# Substitutions in a nanobody against the bacterial universal stress protein UspA

Target, UspA: MNIVVAYRSSKLAMKMLDTAIEHAKNYNGTIFVVTSLEGGSKQDVDEVNEARDSLEHAKKRIEKEGIACETHLLVHGLSAGEDIVEFAKEKKADEIIVGVQKKSKVGKFLMGSTAQHIILSAHCPVIAVKY

Starting nanobody, numbered sequentially along the chain: QVQLVESGGGLVQAGGSLRLSCAASGSTSGIIVMGWYRQAPGKQRDFLAVILISGVALYADSVKGRFTISRDNAKNTAYLQMNSLKVEDTAVYYCAAGRDVQLAGAYWGQGTQVTVSS

Modelled complex:
């Protein structure tokens, strides 16, 4: 089983990783932790290093649980959602895990453009994790 | 398919310099990241540097300040300028190319030998 996590460093990140770990244990799966940096040509070294370090911490957390893990920092010229959907298709992902966060005091959920694109365009089931 | 061809390896005295080249050919439209790794006999393959199509470069701490990666996007070619070479830099140097910074699932060259003599 191939699980793709659309990863960003945040408080929600831990819930997404924990969900992926639980599913991987149940199905003897591999986790692909993926971050996409939009705007390829406008990147700077600090942004790339921060993303790389965050992915390495995620990998260590997953491998501590005895689960096979790959990390991928995508730097395509596409949007983050398009990059992740394309990556998931190429890896023949069985599911994609995305984060959504509660935006307002009235309990509304706001879905960023990345999560929305993944949900609408993915070839496989998408699991939305909220906090 | 992508083919990577390294050149510029050879024998050099300690303190000297070499410039490695890696030319990519074939279906190169998916190559966003190019990088250099090396492997000494009996050791694991070590990361040296990567360069993104944007020109952003990342280096291993062991080679910062001595090695400089660059690329010519029009030629699909990456370069590694190696200065102040040490005997411990002796290894087979490999070019890799792909679409992510980790170069997971990357295309690899066959390698070029660099030998640094004292």
């Amino acid at each position: 089983m191939n699980i793709v996590v659309a990863y960003r460093s945040s408080k929600l990140a831990m819930k997404m990783l924990d969900t992926a770990i639980e599913h991987a244990k149940n199905y003897n799966g591999t986790i692909f932790v993926v971050t996409s940096l939009e705007g390829g040509s406008k990147q700077d070294v600090d942004e790339v290093n921060e993303a790389r370090d965050s992915l390495e911490h995620a990998k260590k957390r997953i491998e501590k649980e005895g689960i096979a893990c790959e990390t991928h920092l995508l730097v395509h010229g596409l949007s983050a959602g398009e990059d992740i959907v394309e990556f998931a298709k190429e890896k023949k992902a069985d599911e994609i895990i995305v984060g959504v966060q509660k935006k307002s005091k009235v309990g509304k959920f706001l879905m960023g453009s990345t999560a929305q694109h993944i949900i609408l365009s993915a070839h496989c089931p998408v699991i939305a994790v909220k906090y | 398919q992508v083919q990577l061809v390294e050149s510029g390896g050879g024998l050099v005295q300690a303190g000297g310099s070499l410039r490695l080249s890696c030319a990519a050919s074939g279906s190169t439209s998916g190559i966003i990241v190019m990088g250099w790794y090396r492997q000494a006999p009996g050791k694991q393959r070590d990361f040296l540097a990567v360069i993104l199509i944007s020109g952003v470069a990342l280096y291993a701490d062991s080679v910062k300040g001595r090695f400089t990666i660059s690329r010519d996007n029009a030629k699909n070619t990456a370069y590694l300028q190696m200065n102040s070479l040490k005997v411990e830099d002796t290894a087979v140097y490999y070019c890799a190319a792909g679409r992510d910074v980790q170069l997971a699932g990357a295309y690899w060259g066959q390698g070029t030998q660099v030998t640094v003599s004292s």

All structures and binding outcomes described here were computational predictions, and none was measured.

## G to R at position 30 and I to K at position 32

The R30/K32 mutant was predicted to bind more tightly than the starting nanobody, which had no reliable docked position. In CDR1, R30 formed salt bridges with target E86 and E90, while K32 lay against target V75. Arginine plausibly supplied an anchor on this acidic helix that glycine could not, although neither substitution was tested alone. The mutant became the current lead.

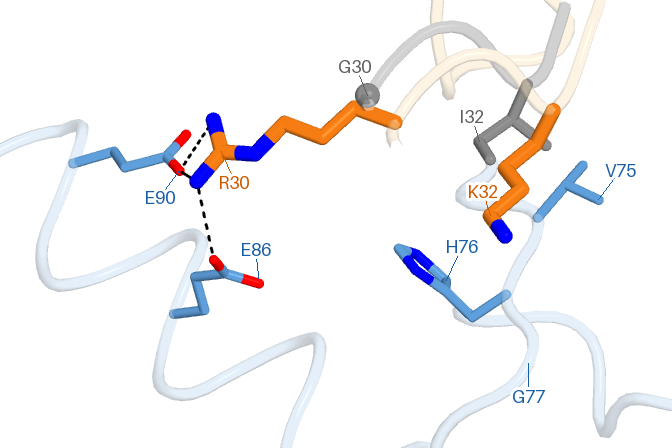
G to R at position 30 and I to K at position 32, with old side chains gray, new ones orange, and target V75, E86 and E90 blue. These views use one predicted model apiece and draw its polar contacts as dashes; the text follows the consensus of the predictions, so the two can differ.

## L to S at position 52 and A to S at position 104

The S52/S104 mutant showed a large loss in predicted affinity and could not be placed reliably. Binder L52 had rested on target V75, whereas A104 had only grazed target H72. Losing the hydrophobic leucine contact was a likely, though unisolated, cause.

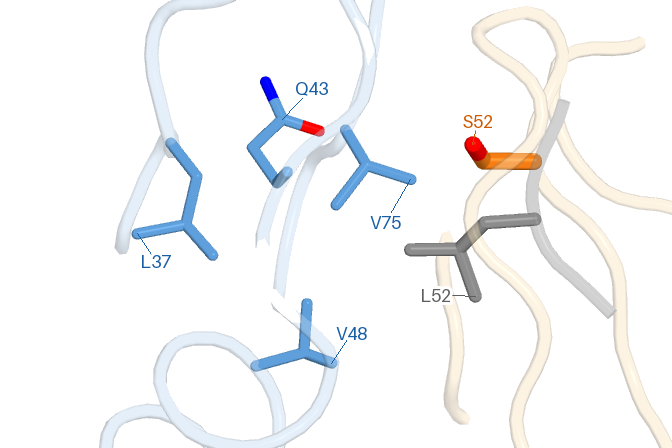
L to S at position 52, with target L37, Q43, V48 and V75.

## R to N at position 30, V to W at position 33 and S to L at position 54

The N30/W33/L54 mutant was expected to bind far less tightly than the current lead, and no credible complex emerged. It removed the charge that paired with target E86 and E90, enlarged a small residue lying against target V75, and replaced the serine hydrogen-bonded to target Q43. Any of these could have been responsible.

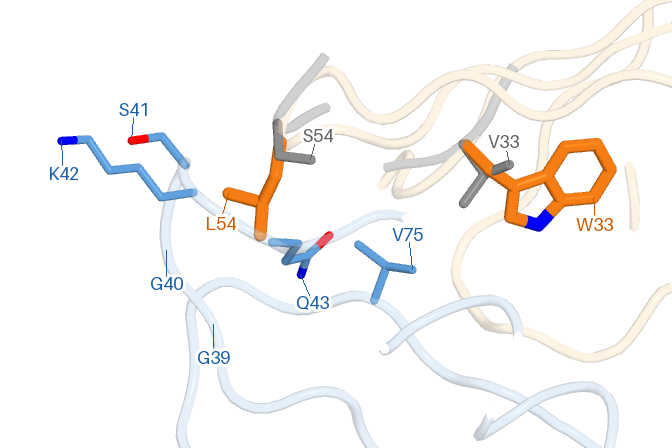
S to L at position 54 and V to W at position 33, overlaid on the earlier pose, with target G39 to Q43 and V75.

## K to M at position 32

The modelled complex with the M32 mutant was tighter than that with the current lead. Binder K32 had contacted target V75, and methionine reached target G77 as well, suggesting that an uncharged, flexible chain better suited this nonpolar patch.

Elsewhere, binder L52 gained contact with target V48, binder D100 with target L74, and binder R99 formed a salt bridge to target D83. Binder R30 lost its bridge to target E90, V101 left target R52, and Q102 lost its hydrogen bond to the target L73 backbone. The current lead now carried R30 and M32.

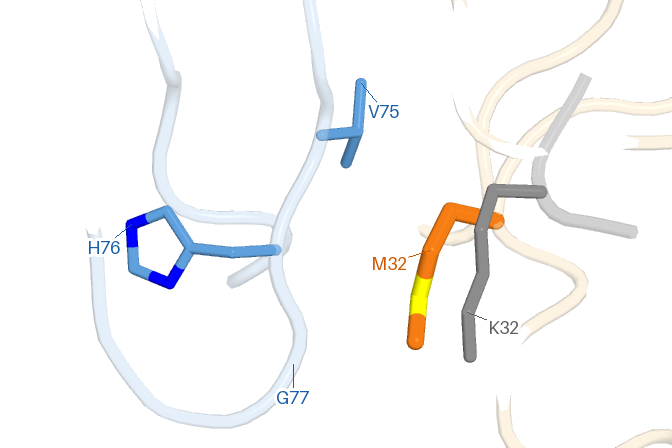
K to M at position 32, with target V75, H76 and G77.

## I to L at position 53, S to T at position 54 and L to Y at position 58

The L53/T54/Y58 combination was computed to be strongly destabilizing for binding and left the pose uncertain. In CDR2, I53 had touched target G39, S54 had hydrogen-bonded to target Q43, and L58 had lain against target V48 and R52. Tyrosine may have been too bulky, but the subtler shape changes could also have mattered.

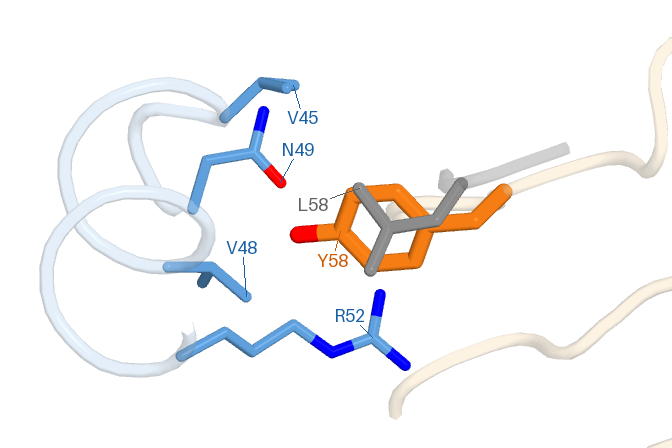
L to Y at position 58, with target V45, V48, N49 and R52.

## L to S at position 58 and R to K at position 99

The S58/K99 mutant was predicted to bind much more weakly than the current lead, with no dependable pose. Binder R99 had contacted target L74, made a backbone hydrogen bond with target V75, and paired with target D83, E86 and E90. Lysine kept the charge but perhaps not that network, while serine removed the nonpolar surface facing target V48 and R52.

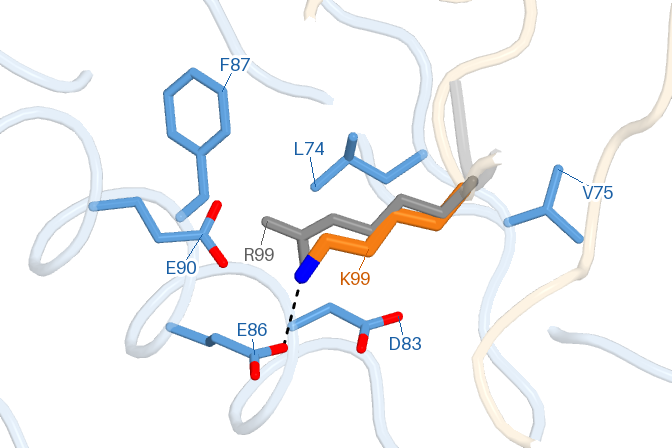
R to K at position 99, with target L74, V75, D83, E86 and E90.

## S to F at position 29

The F29 mutant suffered a large loss in computed affinity, although neither residue made steady contact with the target. Binder L52 and S54 lost their packing against target V48 and Q43, respectively, while binder Q102 gained contact with target H72 and a hydrogen bond to the target L73 backbone. These mixed shifts did not clearly explain the result.

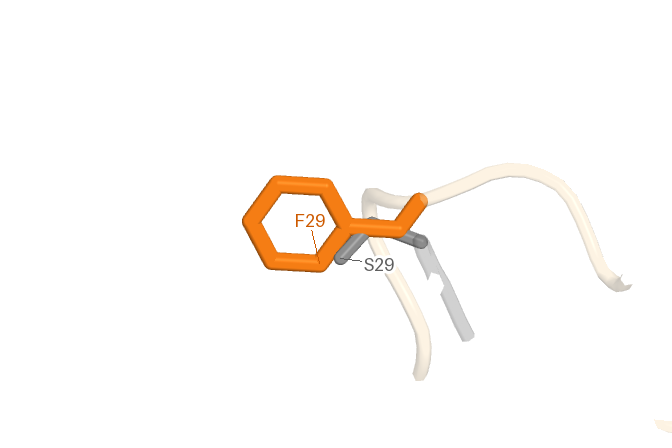
S to F at position 29, with no target residue near enough to draw.

## D to L at position 100

The L100 mutant was expected to bind far less tightly than the current lead. Both side chains sat against target H72 and L74, but only aspartate hydrogen-bonded to H72. Leucine apparently gave up a polar interaction without reaching any new partner.

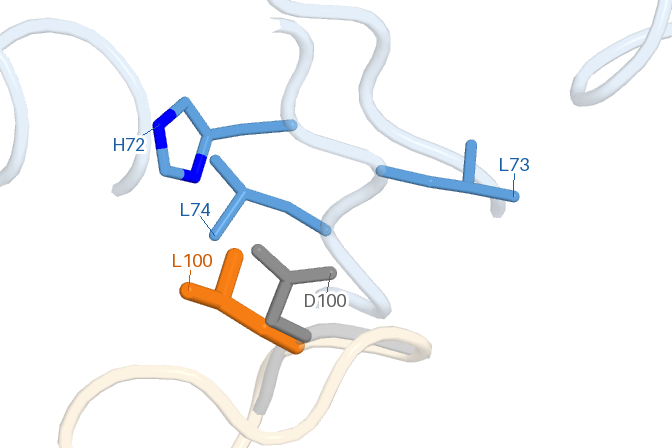
D to L at position 100, with target H72, L73 and L74.

## L to I at position 58, R to H at position 99 and D to F at position 100

The I58/H99/F100 mutant formed a tighter predicted complex than the current lead. Binder F100 gave up the hydrogen bond to target H72 but kept the packing against H72 and L74 and extended it to target F87. Binder H99 retained the contact with target L74 and the backbone bond with V75, and rested against target D83 in place of arginine's salt bridges. Binder I58 touched target R52 but no longer V48.

Binder Q102 also engaged target H72 and the L73 backbone, while binder V56 lost target Q43. Aromatic packing may have outweighed the lost polar interactions, though this mutant alone could not apportion credit. All three substitutions joined R30 and M32 in the current lead.

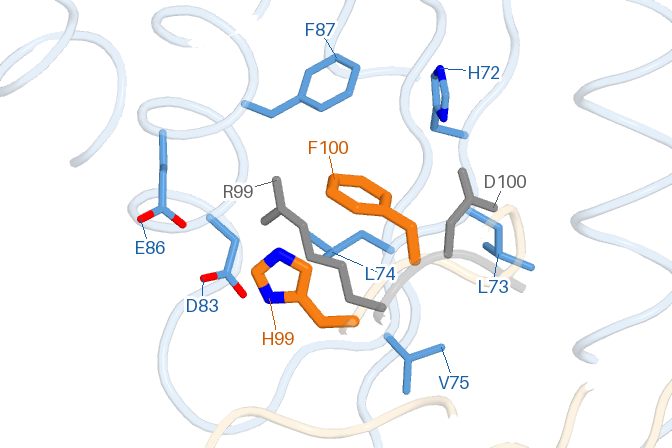
R to H at position 99 and D to F at position 100, with target H72, L74, V75, D83 and F87.

## F to D at position 100

Restoring D100 was computed to destabilize binding. Aspartate hydrogen-bonded to target H72 and the L73 backbone but did not reach target F87. Among other shifts, binder H99 lost target D83 and binder I58 gained target V48. This reversion isolated a benefit of phenylalanine. Since leucine had fared poorly in an earlier lead, the ring's reach to F87 seemed more important than hydrophobicity alone.

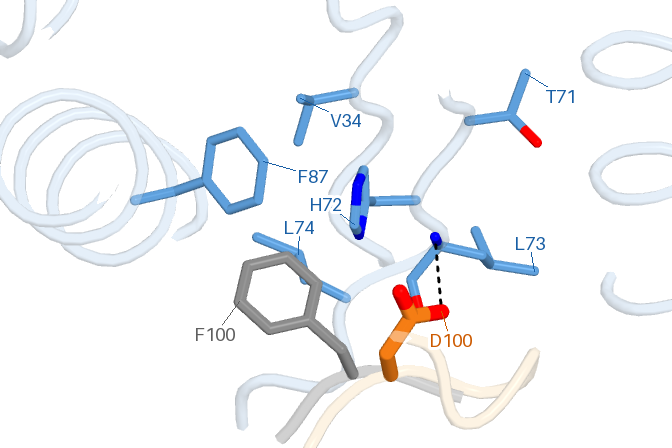
F to D at position 100, with target H72, L73, L74 and F87.

## M to K at position 32, I to L at position 58 and A to D at position 104

The K32/L58/D104 mutant was predicted to bind far more weakly than the current lead and did not dock convincingly. It surrendered the favorable methionine on target V75 and G77 and reshaped the residue facing target R52. A new charge where binder A104 had skimmed target H72 and F87 may have added to the cost.

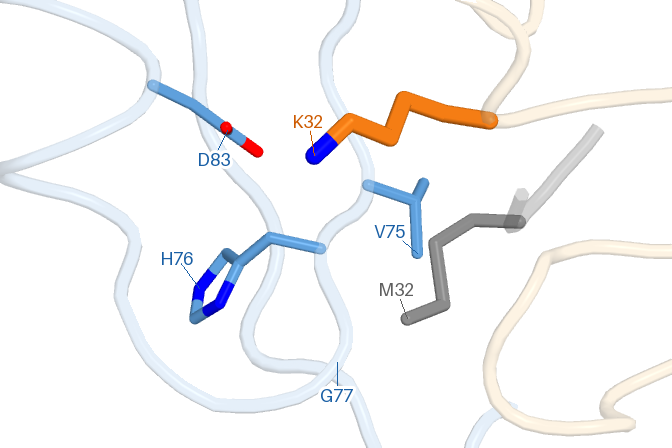
M to K at position 32, with target V75, H76, G77 and D83.

## V to L at position 56 and V to Y at position 101

Predicted affinity fell sharply for the L56/Y101 mutant, whose placement was unresolved. Binder V56 had nestled against target D44, V45 and V48, and binder V101 had met target L73 through both packing and a backbone hydrogen bond. Either larger side chain might have crowded a site that fitted valine.

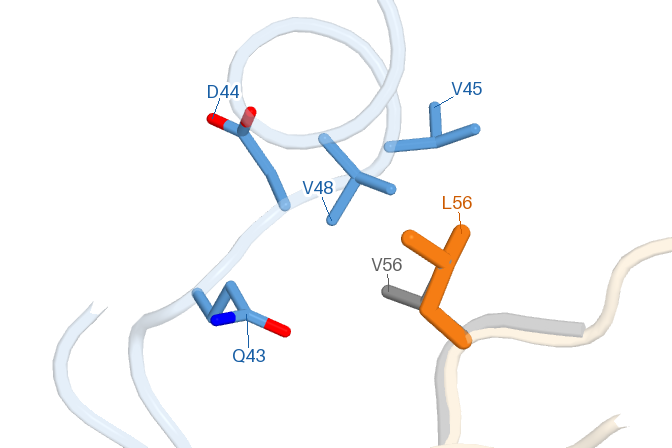
V to L at position 56, overlaid on the earlier pose, with target Q43, D44, V45 and V48.

## I to L at position 58 and F to D at position 100

The L58/D100 mutant was expected to bind less tightly than the current lead. Leucine contacted target R52 as isoleucine had, while aspartate hydrogen-bonded to target H72 but kept packing only against L74. Binder H99 lost target D83, and binder Q102 lost target H72 and L73. The outcome resembled that of D100 alone, suggesting that the choice between leucine and isoleucine mattered less.

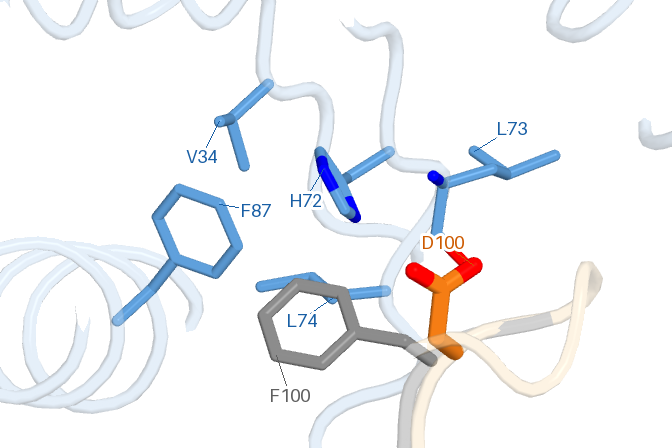
F to D at position 100, with target V34, H72, L74 and F87.

## M to K at position 32, H to R at position 99 and F to D at position 100

The modelled complex with the K32/R99/D100 mutant was much weaker than that with the current lead. Binder R99 recovered salt bridges to target E86 and E90, and D100 hydrogen-bonded to target H72. However, the substituted positions lost their packing against target G77, L74, D83 and F87, and binder R30 lost its bridge to D83. The added polar interactions apparently could not replace that close fit.

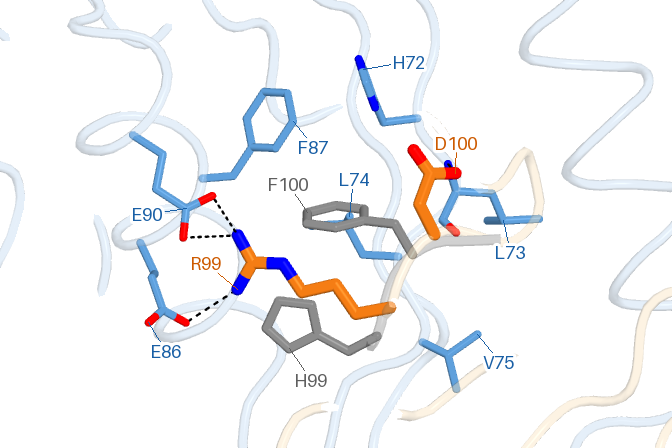
H to R at position 99 and F to D at position 100, with target H72, L74, E86, F87 and E90.

## R to T at position 30, I to L at position 58 and F to G at position 100

The T30/L58/G100 combination was computed to destabilize binding severely, leaving no trustworthy pose. Threonine could not reproduce the salt bridges to target D83 and E86, and glycine offered no side chain to target H72, L74 and F87. These losses probably mattered more than the conservative substitution beside target R52.

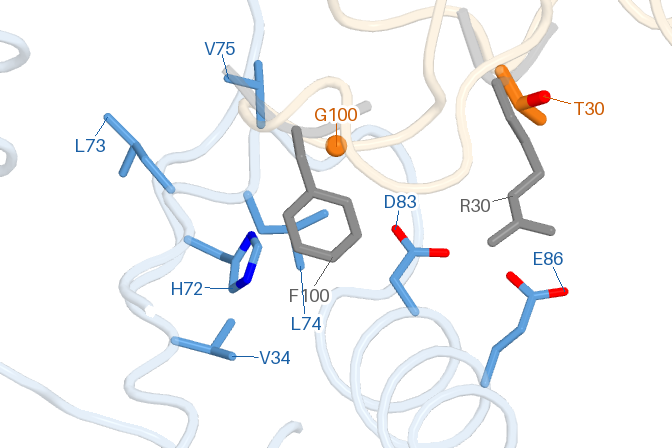
F to G at position 100 and R to T at position 30, overlaid on the earlier pose, with target H72, L74, D83 and E86.

## M to K at position 32 and H to R at position 99

The K32/R99 mutant was predicted to bind far less tightly than the current lead and lacked a reliable pose despite retaining F100. Binder M32 had covered target V75 and G77, and H99 had lain against target L74 and D83. Arginine had been accommodated in earlier leads, so the loss may have reflected lysine, a mismatch between R99 and F100, or both.

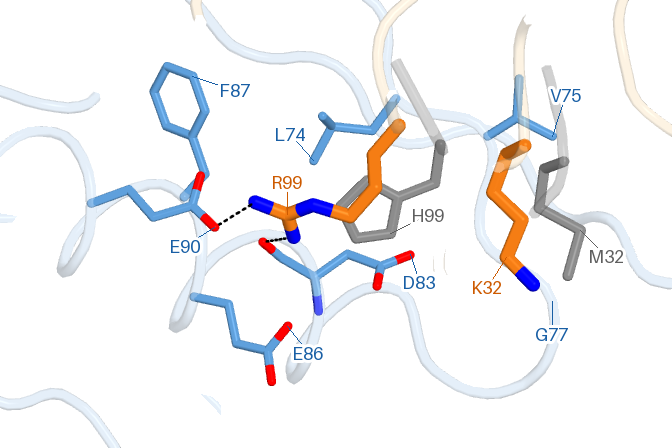
H to R at position 99 and M to K at position 32, with target L74, V75, G77 and D83.

## F to L at position 100 and A to I at position 104

The L100/I104 mutant showed a large drop in computed affinity and no well-defined binding mode. Leucine removed the ring that met target H72, L74 and F87, consistent with its earlier poor showing. Isoleucine may also have been too large where alanine had just brushed target H72 and F87.

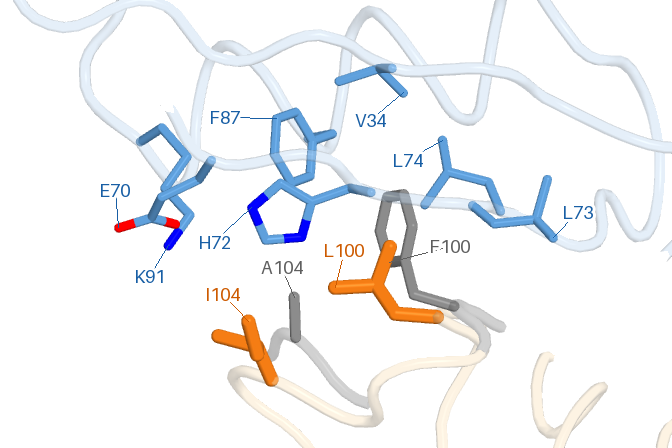
F to L at position 100 and A to I at position 104, with target H72, L74, F87 and K91.

## S to R at position 54 and A to L at position 104

The R54/L104 mutant was expected to bind much more weakly than the current lead and could not be positioned with confidence. Binder S54 had fitted against target Q43 and hydrogen-bonded to it, while A104 had lain at the margin of target H72 and F87. Added bulk at either site could have disrupted the fit.

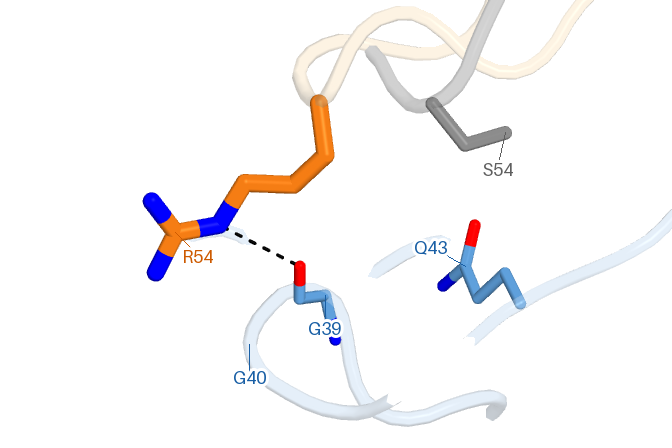
S to R at position 54, with target G39, G40 and Q43.

## The substitutions carried forward

The best design overall combined G to R at position 30, I to M at position 32, L to I at position 58, R to H at position 99 and D to F at position 100. Its predicted binding was far better than that of the starting nanobody, and its interface was modelled with moderate confidence.

Final nanobody: QVQLVESGGGLVQAGGSLRLSCAASGSTSRIMVMGWYRQAPGKQRDFLAVILISGVAIYADSVKGRFTISRDNAKNTAYLQMNSLKVEDTAVYYCAAGHFVQLAGAYWGQGTQVTVSS

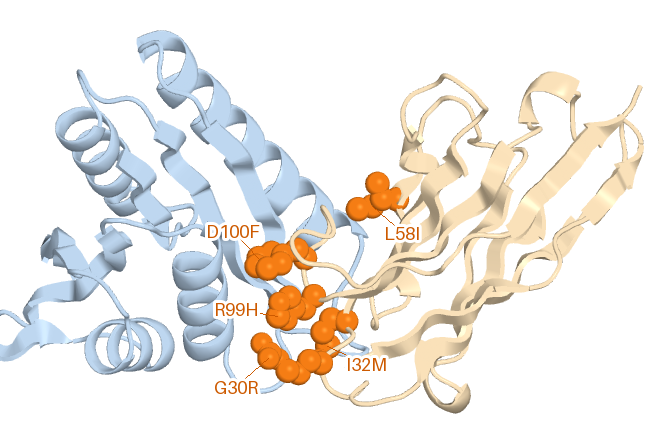
The whole final complex, with the target pale blue, the binder pale orange and side chains differing from the start as orange spheres.

The predictions favored a binder built around the target strand from H72 to V75. Binder H99 and V101 paired with its backbone, supported by Q102, while an aromatic residue at position 100 spanned target H72, L74 and F87. Nonpolar binder residues M32, V33 and L52 surrounded target V75, and a positive charge at position 30 met target D83 and E86. In CDR2, the favored arrangement placed a small polar residue at position 54 against target Q43, and aliphatic residues at positions 53, 56 and 58 along the adjoining target loop and helix.

The preferences for M32 and F100 were the best supported, because single substitutions isolated them. The predictions disfavored lysine at position 32, leucine or aspartate at position 100, and phenylalanine at position 29. Less directly, through combined substitutions, they argued against removing the charge at position 30, placing serine at position 52 or 58, and enlarging the small residues at positions 33, 54, 56, 101 and 104.